The starting design was a helical minibinder of 89 residues, set against a bacterial nucleoid-associated protein of the YbaB/EbfC family.

Target sequence: MLDKLKNLNKWRKTQSEIQKQMEQIFASAERDGVKVVVNANNKVISVEVEGDEDKLLKDLLNDALKDAKKKAEKKLRGQASELGLGDLL

Starting binder: GMSNAELYAYLFLRQMFGEEAGLSDDDIDEAVEAFRRNRDNAERFAEQAVAIVLRANGITEPTEKDREDLRTARKMLLAFHLQAVLRDQ

The two are predicted to dock like this:
């Protein structure tokens, strides 16, 4: 039982599988003629303004989200190093 | 509703604890609650999750092998927590 929890390959595989599941979960919001669709993996799938796709805004939002993720990962690696977890991330 | 971090934690813990550790649905729900309660404290989450695993396995006097396995599992739970909270940006 307990030794199953230390299987790093299973842990990493599970992370990948859950990420794929979350990529397929979608949500939308709509207000004042603007509709946005996102997935549960923090990606903007579409932005529509008055029924027309706004690819620039979609791409800019995804660029910002990607940059935020990179900064968060850098902070995470710092926290992980302080806790002795560098090889697990 | 659940945040993306909570959804990720639910899906991950259900798969890892249910499939690999054999914990009950109630034990898994308790671990998810521990994650939600300790969003800002990976170490406290890991402590509470380890306690749930020990209780579910009826381990009150861990062997040296159990302690070694738990040290590794704790590190993985810490890393998991740090990665899960990234889902909320």
């Amino acid at each position: 039982m307990l030794d199953k929890l230390k299987n790093l390959n299973k842990w990493r595989k599970t992370q990948s599988e859950i990420q794929k599941q979350m990529e397929q979960i979608f949500a939308s919001a709509e207000r004042d003629g603007v509709k946005v669709v996102v997935n549960a993996n923090n990606k903007v799938i579409s932005v529509e303004v008055e029924g027309d796709e706004d690819k620039l805004l979609k791409d800019l939002l995804n660029d910002a989200l990607k940059d935020a993720k990179k900064k968060a990962e850098k902070k995470l690696r710092g926290q992980a190093s302080e806790l002795g977890l560098g090889d697990l991330l | 509703g659940m945040s993306n971090a909570e959804l990720y934690a639910y899906l991950f813990l259900r798969q890892m604890f249910g499939e690999e550790a054999g914990l009950s649905d109630d034990d898994i729900d308790e671990a998810v609650e521990a994650f939600r309660r300790n969003r800002d404290n990976a170490e406290r989450f890991a402590e509470q999750a380890v306690a749930i695993v020990l209780r579910a396995n009826g381990i009150t006097e861990p062997t040296e092998k159990d302690r070694e396995d738990l040290r590794t599992a704790r590190k993985m739970l810490l890393a998991f927590h740090l990665q899960a909270v990234l889902r909320d940006q």

Its first helix lay along target W11, T14, I18 and M22. Its fourth helix reached from target L2 and K6, past W11, to the leucine-rich C-terminal region. All structures were computed, and each effect came from comparing predicted interfaces, with nothing measured. Each variant was built on the incumbent, the best design so far, and judged against it.

## Variant 1: Y8L and K75F

This variant was predicted to bind far less tightly than the incumbent. Binder Y8 had rested against target I18 and M22, and binder K75 against target L85. The altered binder could not be placed reliably, so its contacts offered no explanation.

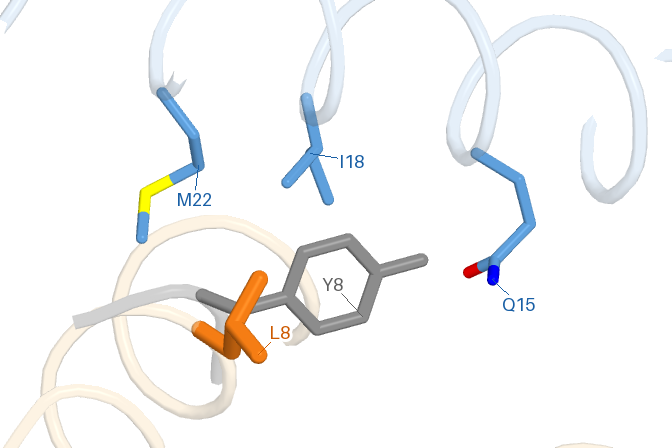
Y8L near target Q15, I18 and M22, with the old side chain gray, the new one orange and target residues blue. Here and below, any dashes link polar atoms that lie close in one sampled model; the text goes by what most predictions agree on, which may be fewer bonds.

## Variant 2: M16Q

M16Q was a predicted loss for binding. The methionine had nestled among target K10, W11 and T14, whereas glutamine offered only a hydrogen bond to T14. A polar amide was probably a poor replacement for nonpolar contact beside the tryptophan.

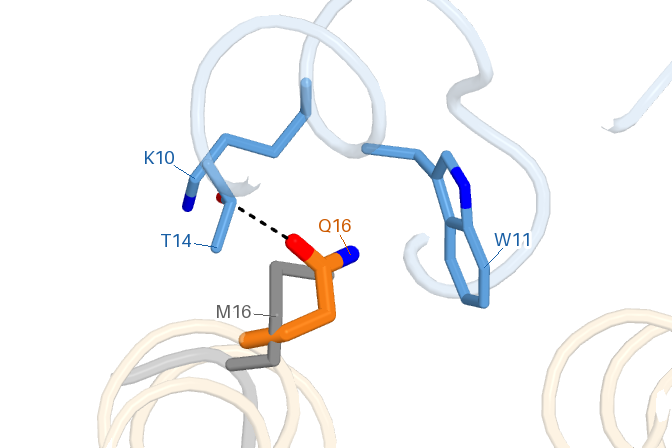
M16Q with target K10, W11 and T14.

## Variant 3: A21G

A21G did not appreciably alter the modelled association and was not kept. Alanine had only grazed target M1, and glycine grazed M1 and K4, so there was apparently little to lose.

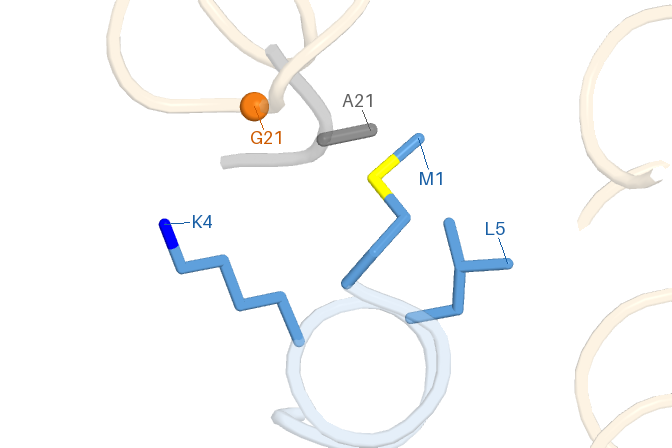
A21G with target M1, K4 and L5.

## Variant 4: Q15A

Q15A yielded a binder expected to grip less firmly than the incumbent. Glutamine had leaned on target T14 and hydrogen-bonded to target E17. Alanine, short and nonpolar, merely brushed target K10 and T14, suggesting that this position needed reach and a hydrogen-bond donor.

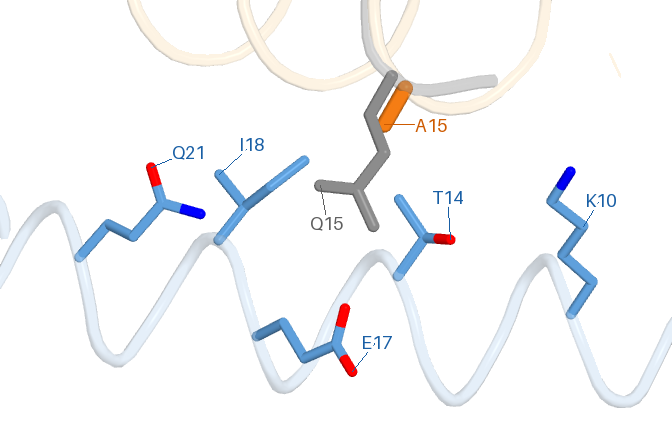
Q15A with target T14, E17 and their neighbors.

## Variant 5: Q15D and G22N

Together, Q15D and G22N weakened predicted binding. Aspartate gave up the hydrogen bond to target E17 and most of the contact with T14, and its negative charge was probably unwelcome near that glutamate. In the binder's loop, N22 lost glycine's faint contact with target M1.

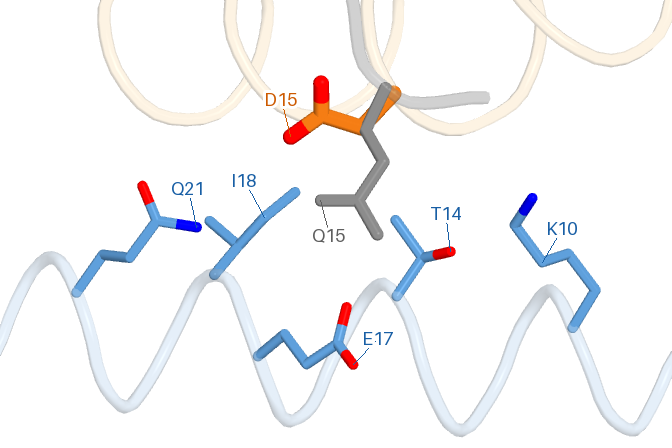
Q15D with target T14, E17 and their neighbors.

## Variant 6: D66Q and F80M

Placed in the incumbent, D66Q and F80M left computed binding about where it was, and neither was kept. Contacts with target L2 and W11, respectively, disappeared. Binder Q15 also left target T14 and E17 for a hydrogen bond to Q21, so these contacts seemed dispensable or replaceable.

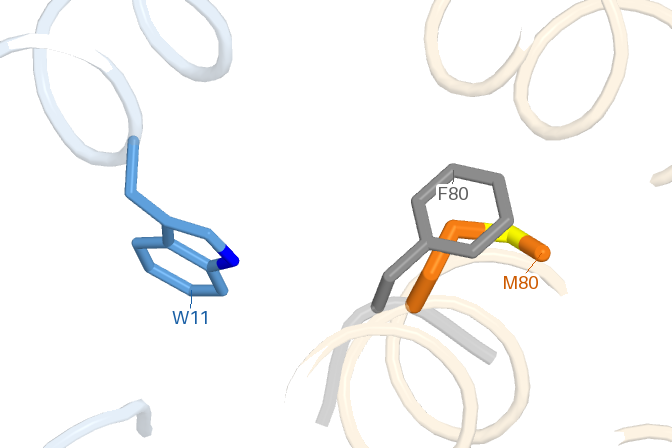
F80M beside target W11.

## Variant 7: Q15H and K75L

This variant was predicted to bind less tightly. Histidine stayed against target T14 but missed E17, while leucine preserved the lysine's contact with target L85. The missing hydrogen bond was a plausible cause, though the substitutions were not separated.

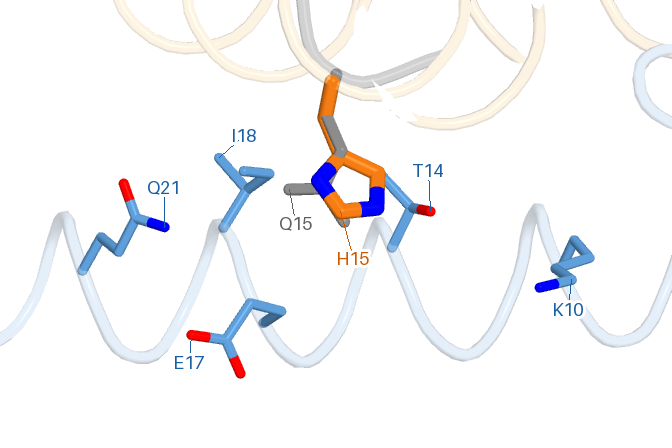
Q15H with target T14, E17 and their neighbors.

## Variant 8: T72N and A79G

The pair T72N and A79G was a loss for modelled binding. Asparagine retreated from target K6, against which threonine had rested. Glycine gave up target L89 and only skimmed L85. Both thinned the interface, and glycine may also have loosened the helix.

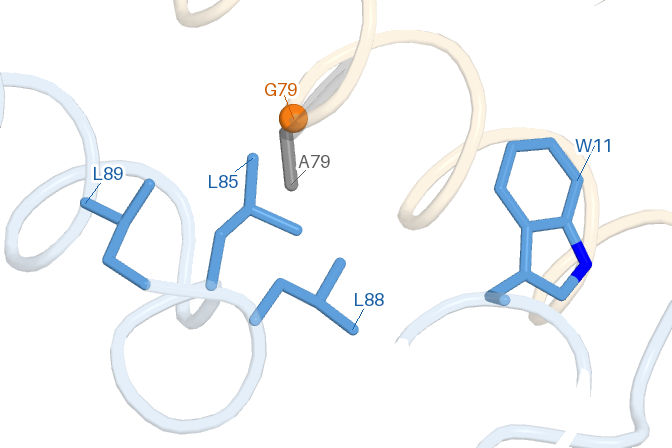
A79G with target W11, L85, L88 and L89.

## Variant 9: D69Y

D69Y greatly weakened the predicted association. Aspartate had touched target L2 and K6 and formed a salt bridge with the lysine. Tyrosine touched both, and target D3 too, but could not pair charges. Losing the bridge probably mattered, though several contacts elsewhere also slipped.

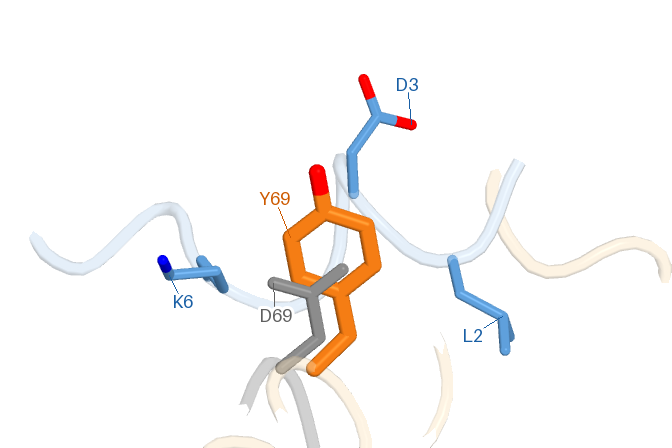
D69Y with target L2, D3 and K6.

## Variant 10: R87A and Q89K

R87A and Q89K yielded a binder expected to grip far less firmly. Alanine kept the backbone hydrogen bond to target N42 but lost arginine's bond to N41, and binder K89 lost a marginal contact with N42. The first helix also shed contacts with target I18 and M22, so the damage looked more than local.

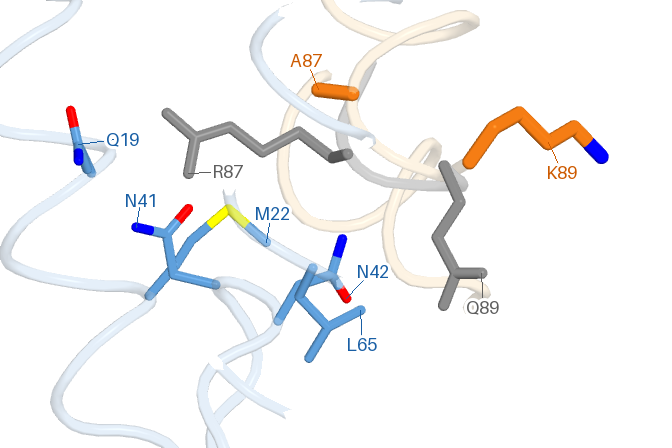
R87A and Q89K with target M22, N41, N42 and nearby residues.

## Variant 11: Q15K and E20F

Together, Q15K and E20F strengthened predicted binding. Lysine retained the contact with target T14 and turned the hydrogen bond with E17 into a salt bridge. Binder E20 had lacked a consistent partner, whereas F20 lay against target K4 and K10 and made a backbone hydrogen bond to K4. An aromatic ring can cover the hydrocarbon stems of lysines, so either substitution could have helped. Both were carried into the new incumbent.

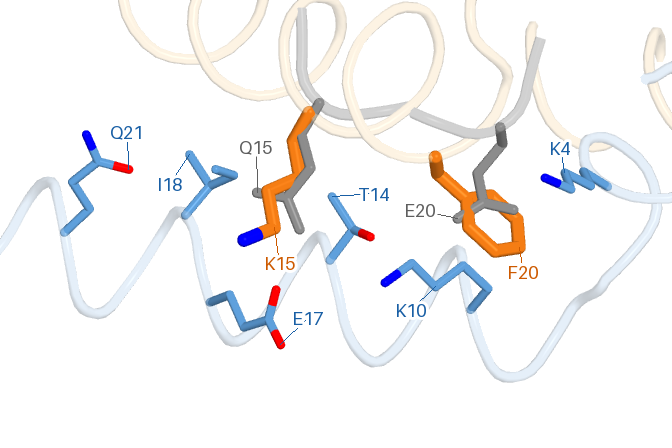
Q15K and E20F with target K4, K10, T14 and E17 among the residues drawn.

## Variant 12: K75S and R87T

In the new incumbent, K75S and R87T shifted computed binding unfavorably. Serine scarcely reached target L85 and L88, which lysine had lain against. Threonine kept the backbone bond to target N42 but lost M22 and the bond to N41. Both replacements were probably too short.

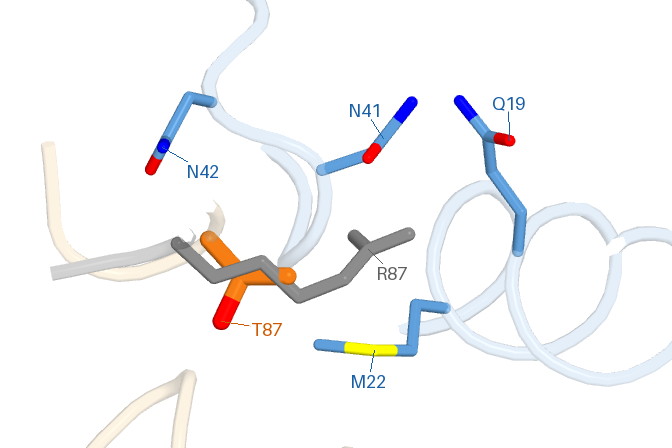
R87T with target Q19, M22, N41 and N42.

## Variant 13: L7F and A73Y

This variant was predicted to bind much less tightly. Phenylalanine added target I25 to leucine's contact with M22, and tyrosine pressed against target L5 and W11, where alanine had only grazed L5. However, binder F20 lost its backbone bond to target K4. The larger rings may have pushed the surfaces out of register.

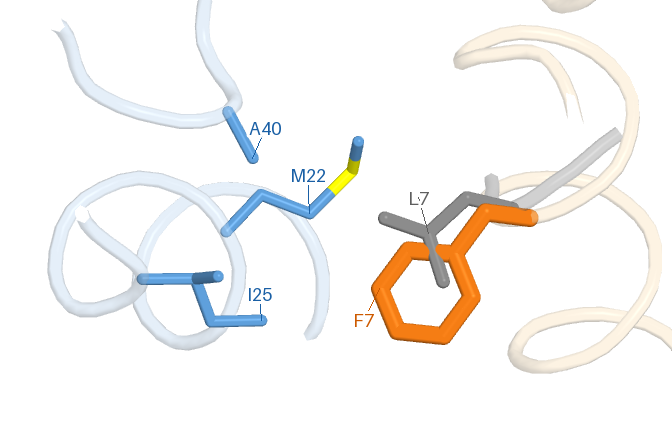
L7F with target M22, I25 and A40.

## Variant 14: L82M and R87H

L82M with R87H made little difference to modelled binding, and neither was kept. Methionine stayed on target L76 and A80, exchanging Q79 and L83 for L89. Histidine reproduced arginine's contacts with target M22, N41 and N42, suggesting that those interactions mattered more than a full positive charge.

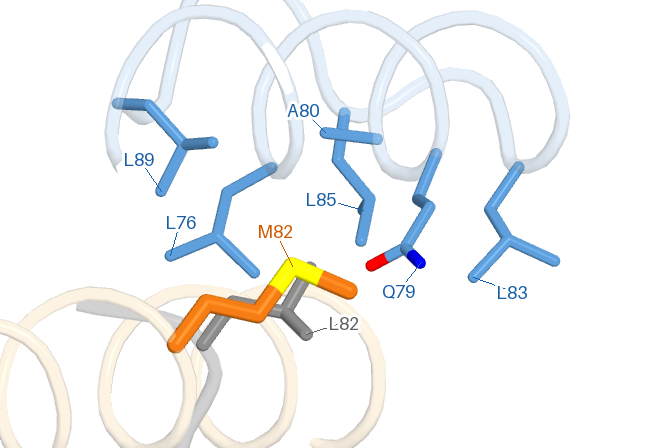
L82M with target L76, A80, L89 and nearby residues.

## Variant 15: F12E and A42D

F12E and A42D weakened the predicted association. Glutamate still touched target W11, T14 and I18 and bonded to the backbone of target Q15, but it put a charge in a largely nonpolar site. The salt bridge from binder K15 to target E17 also broke. Binder D42 lost only alanine's slight contact with target L83.

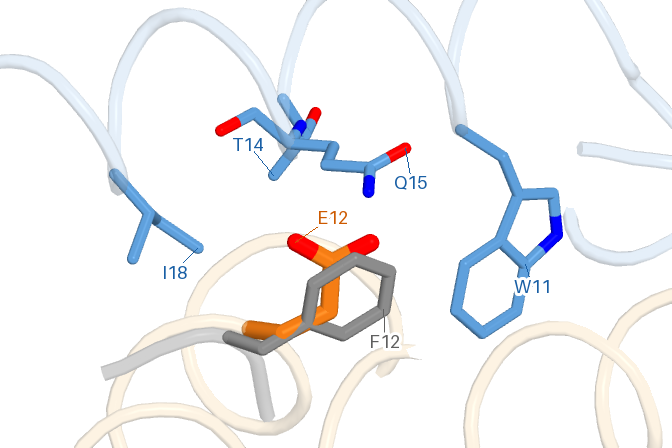
F12E with target W11, T14, Q15 and I18.

## Variant 16: M16Q

Tried in the current incumbent, M16Q yielded a binder expected to grip less firmly. This time glutamine stayed against target W11 and T14 and hydrogen-bonded to T14 and the K10 backbone. Yet binder F12 lost target I18, and binder F20 lost its bond to target K4. The added polar bonds apparently could not replace methionine's nonpolar fit.

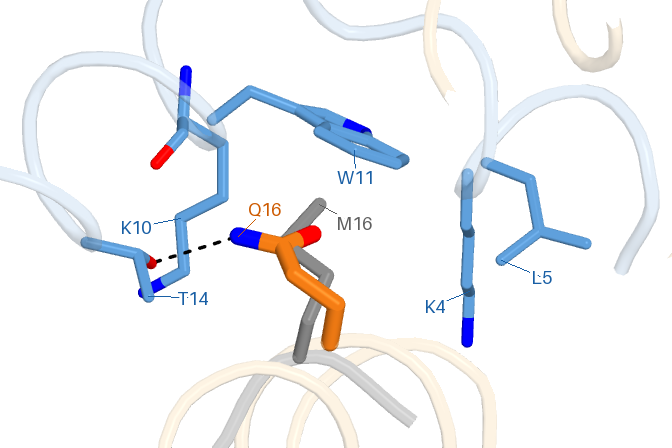
M16Q with target K10, W11, T14 and nearby residues.

## Variant 17: M76Y

M76Y strengthened predicted binding and was carried into the new incumbent. Methionine had touched target K6, N7, L8 and W11. Tyrosine kept K6, L8 and W11 and reached L88 in place of N7. Its broad ring probably filled this mostly nonpolar site better, and since it was the only substitution, the gain could be assigned to it.

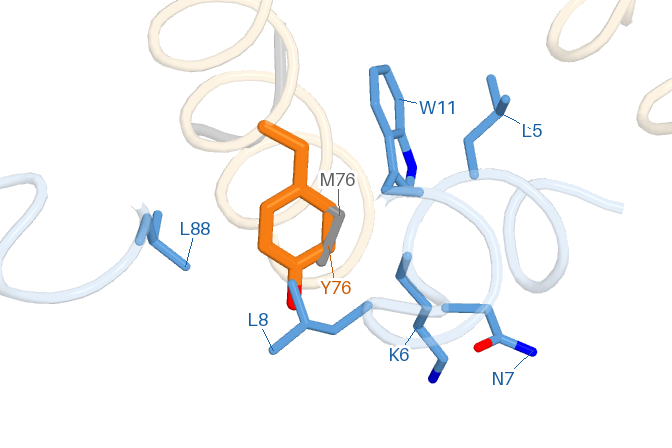
M76Y with target K6, L8, W11, L88 and nearby residues.

## Variant 18: L11I and A21G

Placed in the incumbent, L11I and A21G shifted computed binding sharply for the worse. Isoleucine still met target I18, but glycine lost the contact that alanine now made with target L5. Binder F20 again lost its bond to target K4. A21G had been neutral earlier, so either its new surroundings or isoleucine's branching near the backbone could have been responsible.

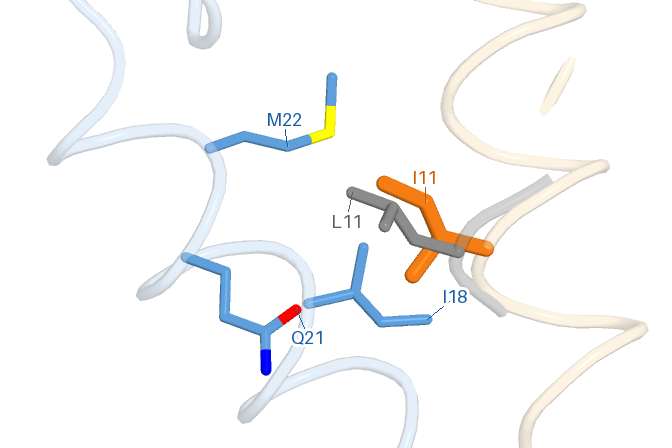
L11I with target I18, Q21 and M22.

## Variant 19: M16N and F20Y

This variant was predicted to bind far less tightly. Asparagine kept target W11 and bonded to T14 but abandoned L5 and K10. Tyrosine moved its contact and backbone bond from target K4 to N7, keeping K10 and adding T14. Meanwhile binder F12 lost target W11, T14 and Q15, suggesting that the first helix had been unseated.

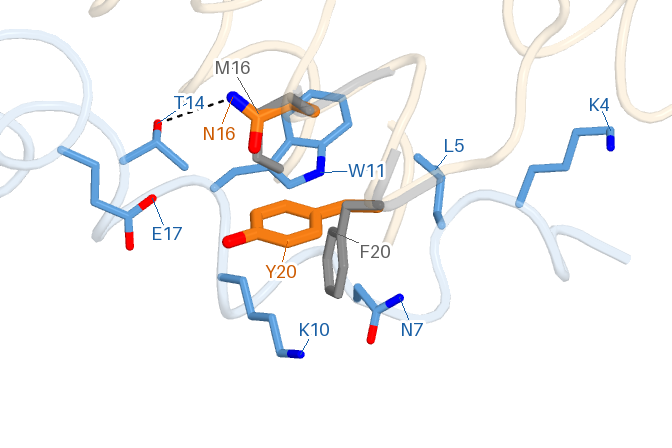
M16N and F20Y with target K4, L5, N7, K10, W11, T14 and E17.

## The final design and its target

The best design overall was variant 17, carrying Q15K, E20F and M76Y. It was predicted to bind better than the starting design, with a confidently modelled interface.

Final binder: GMSNAELYAYLFLRKMFGEFAGLSDDDIDEAVEAFRRNRDNAERFAEQAVAIVLRANGITEPTEKDREDLRTARKYLLAFHLQAVLRDQ

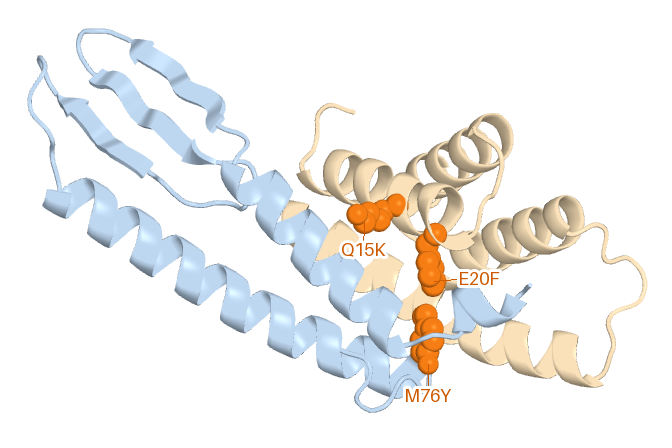
The final complex, with the target pale blue, the binder pale orange and side chains that differ from the start as orange spheres.

The predictions favored nonpolar side chains around target L5, W11 and I18, supplied by binder F12, M16 and Y76, with L7, Y8 and L11 continuing the surface toward target M22. Single substitutions gave the clearest evidence, favoring methionine over glutamine at binder position 16 and tyrosine over methionine at 76. Binder L78, L82 and L86 covered the target's C-terminal region.

Around this core, the predictions favored matched polar partners: an acid at binder 69 for target K6, a long donor at binder 15 for target E17, and arginine or histidine at binder 87 for target N41. Lysine at binder 15 and phenylalanine at 20, against target K4 and K10, were supported only as a pair.

They disfavored polar replacements at binder 16 and, on evidence from paired substitutions, an acid at 12, short side chains at 75 and 87, glycine at 79, and extra bulk at 7 and 73 together. New contacts alone did not improve predicted binding when they displaced a salt bridge or disturbed the fit nearby.